Designing a minibinder for an Anaerococcus S4 domain protein

The binder covers a surface of helices, loops and strands on an RNA-binding S4 domain-containing protein from Anaerococcus. One helix offers a nonpolar patch of proline, glycine and leucine, while much of the remaining site is rich in arginine and lysine. All structures and binding outcomes here are computed, not measured.

The target sequence is: MALEYNLDHISDKQKKTNIRKALSILEKAFYKRIETKSFFLDPFEQKTIAEIANKNSIKICFLGGNIDAERKIFVANYFYEPLYEPNYISVMEFESQDISHPDVLGALLSLGIDRNDIGDISILDGKVVFAISLDQADFVEFNLSKIKNERITLIKKEDAKLDLIKPSYELHDGFVSSLRLDNLLGLILSTSRTKAKDIVKARLVKVDYQIIEDPSIQVDENSLISVRRFGRFIFDKIDGLSKKGNYHISYRKVK

The starting binder, 63 residues long, is: MKLEYLNRFISEEAFEKKRKEFEGDIDELVSSILKDVFGLSENDILFDEIYDEFYDEIEEDEE

Computed backbone of the complex, before any changes:
Amino acid sequence: MALEYNLDHISDKQKKTNIRKALSILEKAFYKRIETKSFFLDPFEQKTIAEIANKNSIKICFLGGNIDAERKIFVANYFYEPLYEPNYISVMEFESQDISHPDVLGALLSLGIDRNDIGDISILDGKVVFAISLDQADFVEFNLSKIKNERITLIKKEDAKLDLIKPSYELHDGFVSSLRLDNLLGLILSTSRTKAKDIVKARLVKVDYQIIEDPSIQVDENSLISVRRFGRFIFDKIDGLSKKGNYHISYRKVK
Amino acid sequence: MKLEYLNRFISEEAFEKKRKEFEGDIDELVSSILKDVFGLSENDILFDEIYDEFYDEIEEDEE
């Protein structure tokens, strides 16, 4: 019996391909009644897999080195909680003042490491910290000695804990006549509704990590709205209705 | 002015080929570099952050 699911709502070919690969791993856990683990998934892929696992009564959890990590693997059909993260992923760090995200990503890709084997990359307090598939950990530790002409010394974190930048936010509120994406963007970007529609149709907007081209979609509370060149925003909540029937909403800009 | 940051990831020759291909459209140029050099889809969480860094350098260079 196959898992019950539908992927027709997913338009991104790369994202759909990754979800199909992840589903193969979930299906193995389902049919063979064994523990399985995936490659790193983004939050949209994680949500899709979690919903399918829940619908099919498959026990699942996600590991990324930090509860707030964006990229995580899943583990299905496990017996014990909490899972010991070092059995599933590796987290490595090194000191640097000049290395950026593309420097780290480029170096790992040049070693032949797949993007799907790479978790979050965090740069804070003169350190670079990244998560990686356990299968690739020894190879990376042995072979990654230099990035951007800088010699580095990788330290494998024994607890596999990924240190993340503490998020900061600008808090905002305002009024919108509807919860349509174009209307929310008019408020959030301080622009006309017509310009907001153009931005959406140009594929410059993501809602919850998925590119949205339809300016008329309804946006849910707690959704992340990412706008190319403008930043990331969280639609926190509806605070109430005005006398004219406009929604009073709260939102945050991620700094 | 030189594109010091970008040139760490893409040669001047490859960059100019892409610049010509996209007729100076900075958005398509940066998106193509992120896809071809880093394998990043537009939906990858690092896409927009790296995009802004590359966009800013190209825009400043064109001044």

Each round mutates the running best, which at first is this starting design.

Round 1 makes Phe9Tyr in the binder's first helix, where the phenylalanine rests against target Pro102 and Asp103. This binder is predicted to bind more weakly than the running best. It has no reliable pose, so its contacts are unknown, but the added hydroxyl may be hard to accommodate against the target.

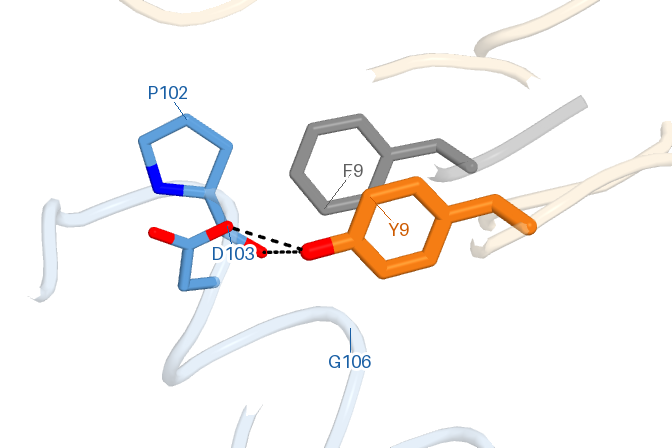
Phe9Tyr is shown near target Pro102, Asp103 and Gly106, with the old side chain gray, the new one orange and target residues blue. The close-ups each come from a single predicted structure, whose polar contacts are dashed; the text follows the consensus of the predictions, so the two can differ.

Round 2 combines Phe9Trp, at the same site, with Glu42Gln. Binder Glu42 lies in a loop, forming a salt bridge with target Arg203, hydrogen bonding through backbone to Lys206 and touching Ile211. On this prediction, the pair would make binding much weaker. The variant cannot be placed with confidence. Extra bulk or lost charge could be responsible.

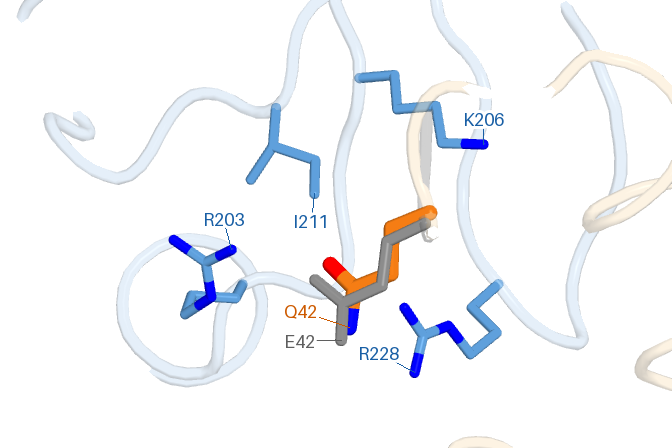
Glu42Gln is overlaid on the earlier pose, near target Arg203, Lys206 and Ile211.

Round 3 tries Phe9Leu, again replacing the ring beside target Pro102 and Asp103. The mutation is expected to weaken binding. No dependable pose emerges, but since leucine is also nonpolar, hydrophobicity alone seems insufficient here.

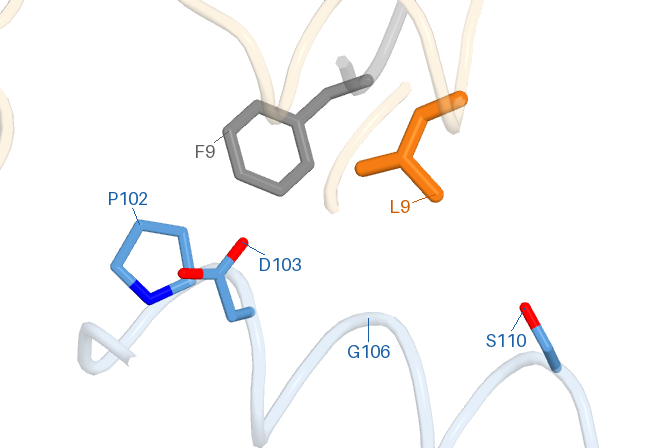
Phe9Leu is overlaid on the earlier pose, near target Pro102, Asp103 and Gly106.

Round 4 makes Leu46Val and Tyr51Arg in the binder's fourth helix. Leu46 contacts target His101 and Arg115, and Tyr51 lies against target Arg228 and Arg229. The binder bearing both falls far short of the running best in the prediction, and its placement is uncertain. Valine has less reach, and arginine could be repelled by the target's arginines, but the effects cannot be separated.

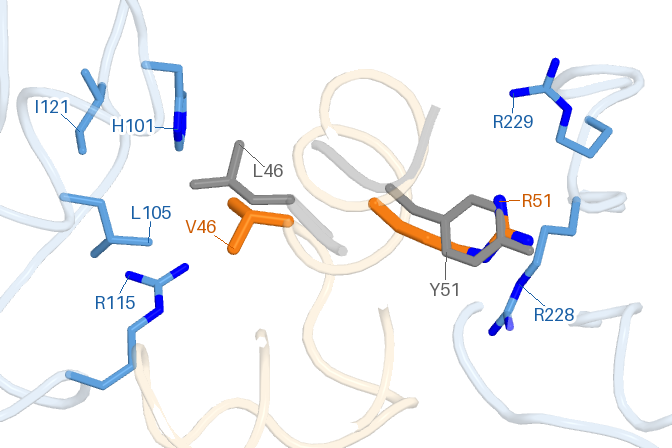
Leu46Val and Tyr51Arg appear with target His101, Arg115, Arg228 and Arg229.

Round 5 pairs Glu42Tyr, replacing the partner of target Arg203, with Ile50Trp, in the fourth helix against target Pro102. In the computational screen, the pair is predicted to weaken binding greatly. Without a trustworthy pose, a lost salt bridge and crowding by the larger rings both remain plausible causes.

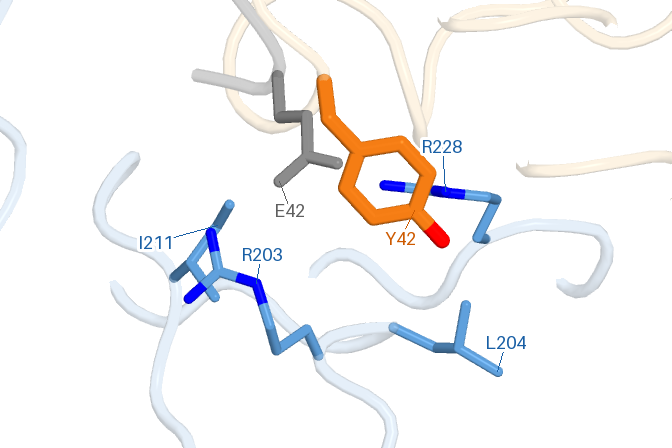
Glu42Tyr is overlaid on the earlier pose, near target Arg203, Leu204 and Ile211.

Round 6 makes Asp52Ala in the fourth helix, where the aspartate forms a salt bridge with target Arg229. The change leaves predicted affinity about the same, and the starting design remains the running best. Ala52 makes no lasting contact, while binder Asp44 gains a backbone hydrogen bond to target Lys206. The bridge may be dispensable because binder Asp56 also pairs with that arginine.

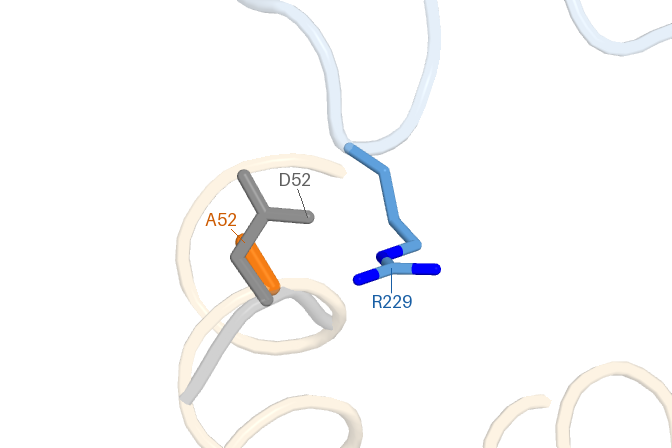
Asp52Ala appears beside target Arg229.

Round 7 introduces Asn43Leu and Asp44Trp in the binder's loop. Asn43 hydrogen bonds to target Asp12 and touches Lys15 and Ile211, while Asp44 forms a salt bridge with target Arg115. This binder is computed to bind far more weakly than the running best. Its pose is unresolved. Both mutations exchange a polar group for a greasy one, and either could account for the loss.

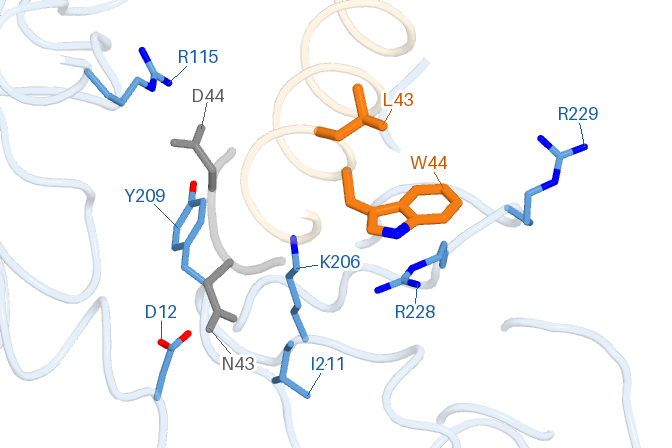
Asn43Leu and Asp44Trp are overlaid on the earlier pose, near target Asp12, Arg115, Lys206 and Ile211.

Round 8 tries Asp52Asn, turning the acid that pairs with target Arg229 into a neutral amide. On this prediction, binding would be little different. Asn52 only grazes the arginine, again suggesting that this charge contributes little.

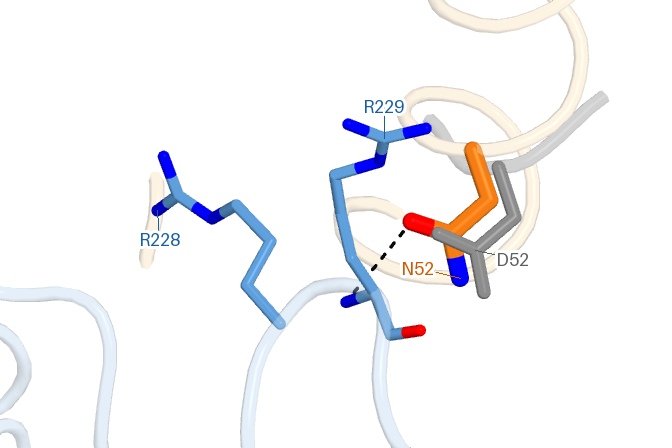
Asp52Asn appears with target Arg228 and Arg229.

Round 9 makes Asp52Ser at the same salt bridge. It is expected to leave binding roughly as it is. Ser52 makes only marginal contact with target Arg229. As with alanine and asparagine, the loss may be cheap because water competes with surface salt bridges.

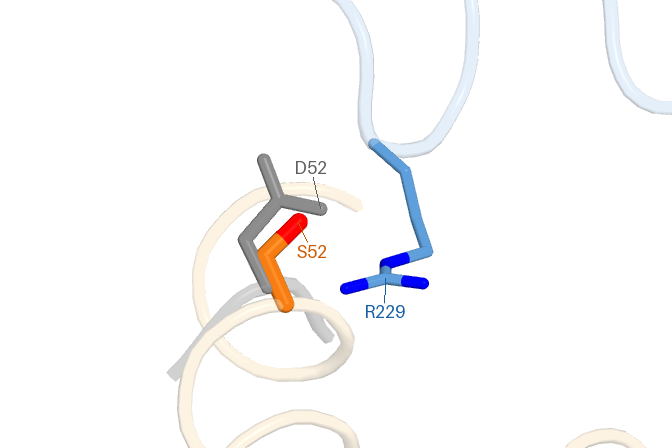
Asp52Ser appears beside target Arg229.

Round 10 makes Phe9Val, opposite target Pro102 and Asp103. The binder bearing it is predicted to underperform the running best by a wide margin, and has no reliable pose. Valine is short, branched and a poor helix former. Together, the substitutions here suggest a site that suits the size and flat shape of an unmodified phenyl ring.

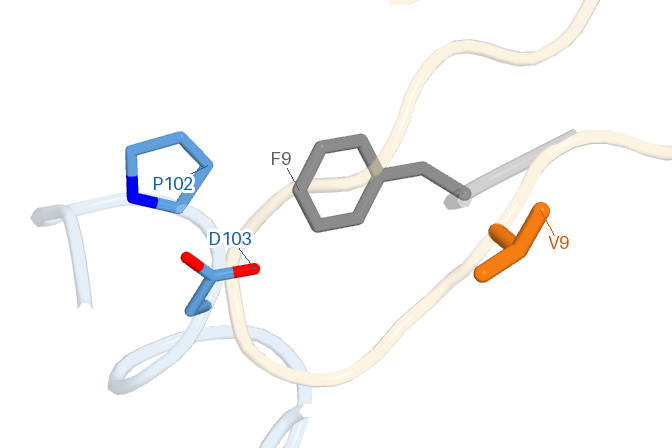
Phe9Val is overlaid on the earlier pose, near target Pro102 and Asp103.

Round 11 tests Glu42Val alone, at the loop position touching target Arg203, Lys206 and Ile211. The screen predicts weaker binding. The new contacts cannot be established, but every replacement tried here removes a negative charge, so the salt bridge to target Arg203 plausibly matters.

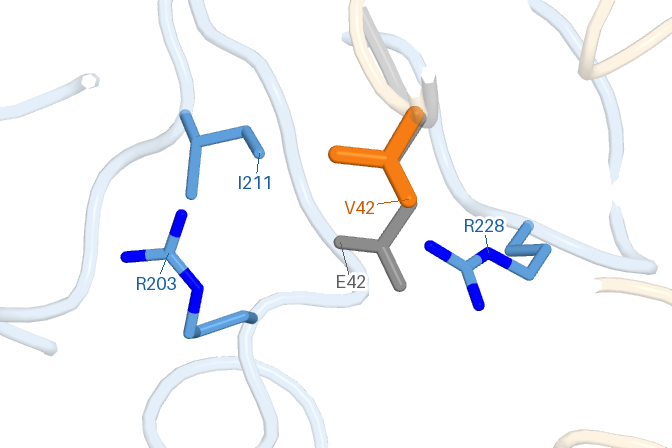
Glu42Val appears with target Arg203, Ile211 and Arg228.

Round 12 makes Tyr55Arg in the fourth helix, where the ring leans on target Arg229. The change has little effect on computed affinity and is not kept. Arg55 still lies against that arginine despite their like charges, and binder Glu42 loses contact with target Ile211. Perhaps the retained packing is enough, with water softening the repulsion.

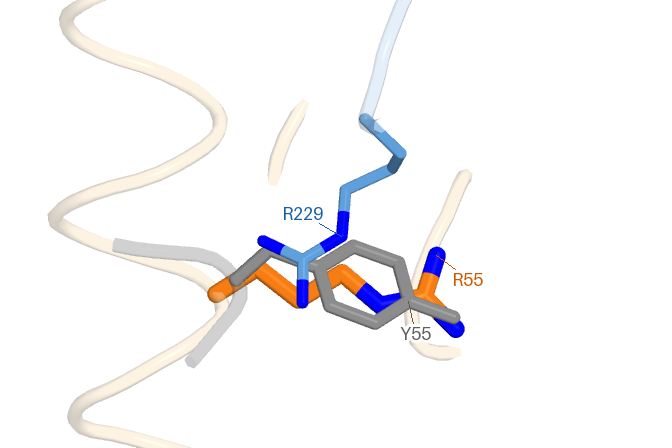
Tyr55Arg appears beside target Arg229.

Round 13 combines Leu40Ser in the loop with Glu49Met in the fourth helix. Leu40 sits against target Leu105, whereas Glu49 scarcely reaches target His101. This binder is predicted to bind much more weakly than the running best, and no clear pose emerges. Losing the leucine's nonpolar contact is a reasonable explanation, though Glu49Met may contribute.

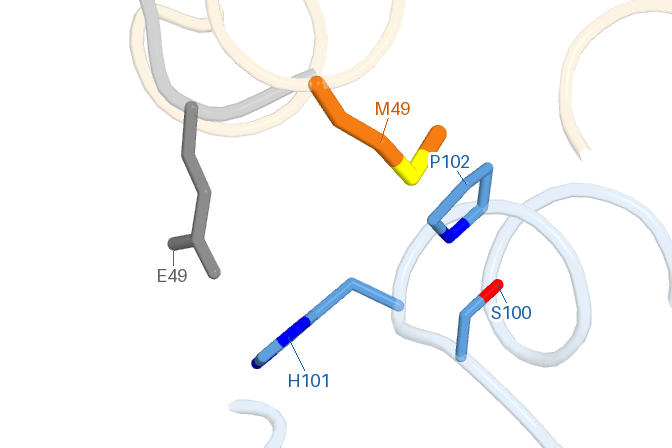
Glu49Met is overlaid on the earlier pose, near target Ser100, His101 and Pro102.

Round 14 makes Asn43Ser, at the loop residue that hydrogen bonds to target Asp12 and touches Lys15 and Ile211. On this prediction, binding would be stronger, and the variant becomes the running best. Ser43 keeps the bond to target Asp12 and the contact with Lys15, adds a backbone hydrogen bond to Lys15, and leaves Ile211. Binder Glu42 also leaves target Ile211, binder Ser41 meets target Gln14, and binder Asp44 gains a backbone hydrogen bond to target Lys206. A smaller polar residue may let the loop settle more favorably.

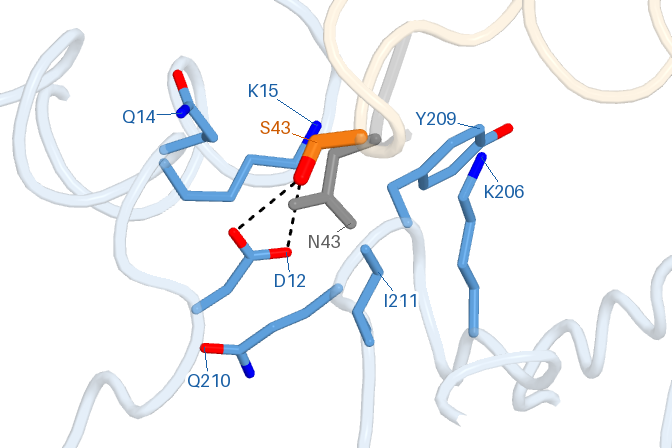
Asn43Ser appears with target Asp12, Gln14, Lys15, Lys206 and Ile211.

Round 15 adds Tyr5Lys and Tyr51Phe. Tyr5, in the first helix, hydrogen bonds to target Ser100 and touches Pro102, while Tyr51 lies on target Arg228 and Arg229. The binder bearing both outperforms the running best in the prediction, and both are carried forward. Lys5 has no persistent target contact, Phe51 stays against the arginines, and binder Glu53 now meets target Pro102. The ring at position 51 apparently needs no hydroxyl, but this round cannot assign the gain to either mutation.

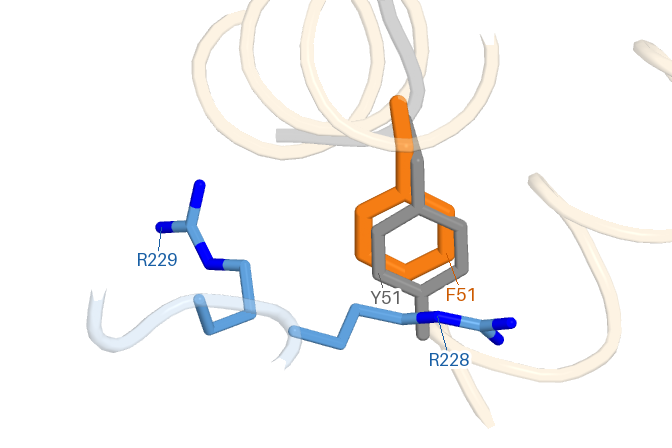
Tyr51Phe appears with target Arg228 and Arg229.

Round 16 makes Ile45Tyr in the loop, where isoleucine nestles against target Asp42, Glu70 and Tyr209. The screen predicts much weaker binding, and the mutation is dropped. Tyr45 instead contacts target Arg71 and Asp120 and hydrogen bonds to the backbone of Ile121. Binder Leu40 and Glu42 gain contact with target Arg115 and Ile211, respectively. Binder Ser43 gains a hydrogen bond to target Lys15 but loses the one to Asp12, and binder Glu53 leaves target Pro102. The larger ring probably does not fit where isoleucine sits, and the new contacts seem not to repay the rearrangement.

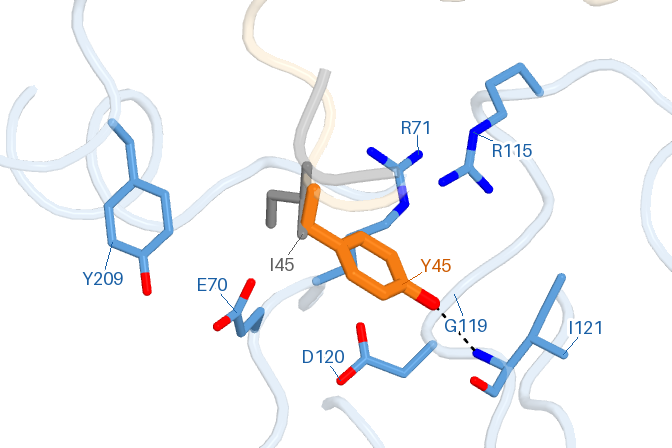
Ile45Tyr appears with target Glu70, Arg71, Asp120, Ile121 and Tyr209.

Round 17 makes Leu34Val in the third helix, at a residue with no consistent target contact. The change increases predicted affinity and joins the running best. Val34 likewise makes no lasting contact, although binder Leu40 now reaches target Arg115. The contacts do not clearly explain the gain, which might come from altered packing within the binder.

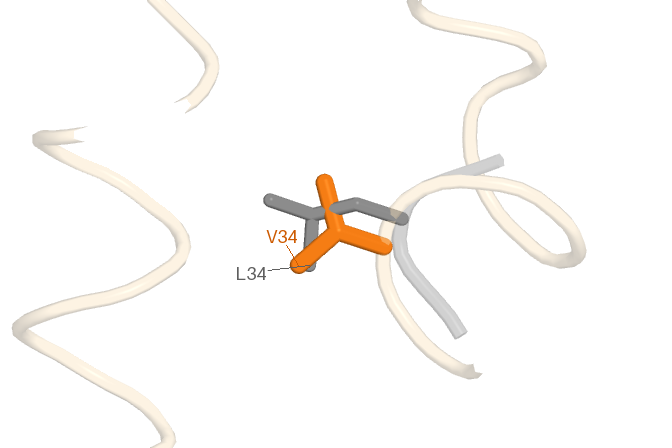
Leu34Val is shown with no target residue close enough to be drawn.

Round 18 makes Phe51Tyr, restoring the hydroxyl on the ring beside target Arg228 and Arg229. This binder is predicted to bind more weakly than the running best, so Phe51 stays. Tyr51 touches the same arginines, binder Asp27 gains a salt bridge with target Arg228, and binder Glu53 loses a hydrogen bond to target Ser100. The hydroxyl may shift the helix or be costly to bury. This comparison supports a contribution from Phe51 in round 15, while the effect of Lys5 remains unknown.

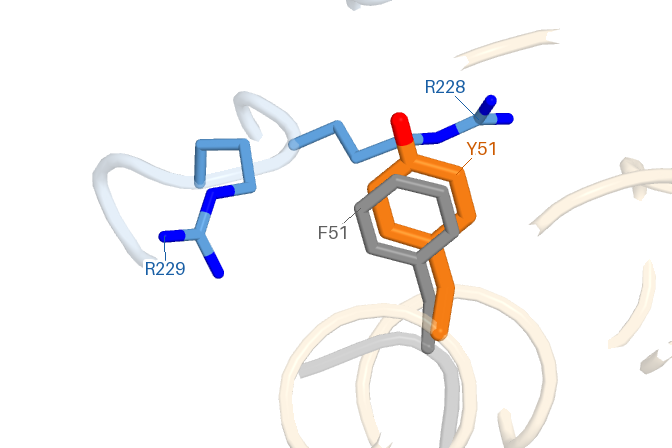
Phe51Tyr appears with target Arg228 and Arg229.

The best design overall comes from round 17 and carries Tyr5Lys, Leu34Val, Asn43Ser and Tyr51Phe. It is predicted to bind far better than the starting design, with a confidently modelled interface.

Its sequence is: MKLEKLNRFISEEAFEKKRKEFEGDIDELVSSIVKDVFGLSESDILFDEIFDEFYDEIEEDEE

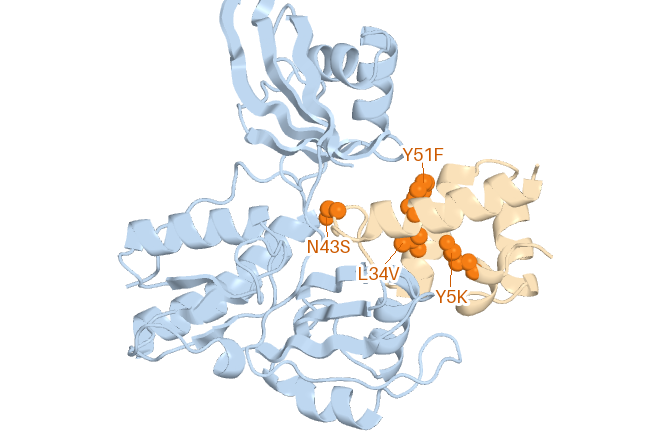
The final complex shows the target in pale blue and the binder in pale orange, with side chains that differ from the start as orange spheres.

The predictions favor a binder that covers the target helix around Pro102 and Leu105 with well-fitted nonpolar side chains. Phenylalanine is preferred at binder position 9 over tyrosine, leucine and especially valine. Binder Phe38, Leu40, Leu46 and Ile50 also lie on this helix, although the first is untested and the others change only in pairs of mutations.

In the binder's loop, the predictions favor glutamate at 42 facing target Arg203, a small polar serine at 43, and isoleucine over tyrosine at 45. Binder Asp44 pairs with target Arg115, though its role is not isolated. Against target Arg228 and Arg229, phenylalanine is favored at binder position 51, amid acidic neighbors, while positions 52 and 55 tolerate the changes tried. Behind the interface, valine is preferred to leucine at 34. On these predictions, the changes to avoid are reshaping Phe9, removing the charge of Glu42, adding a hydroxyl to Phe51, and placing bulky aromatic residues in the loop.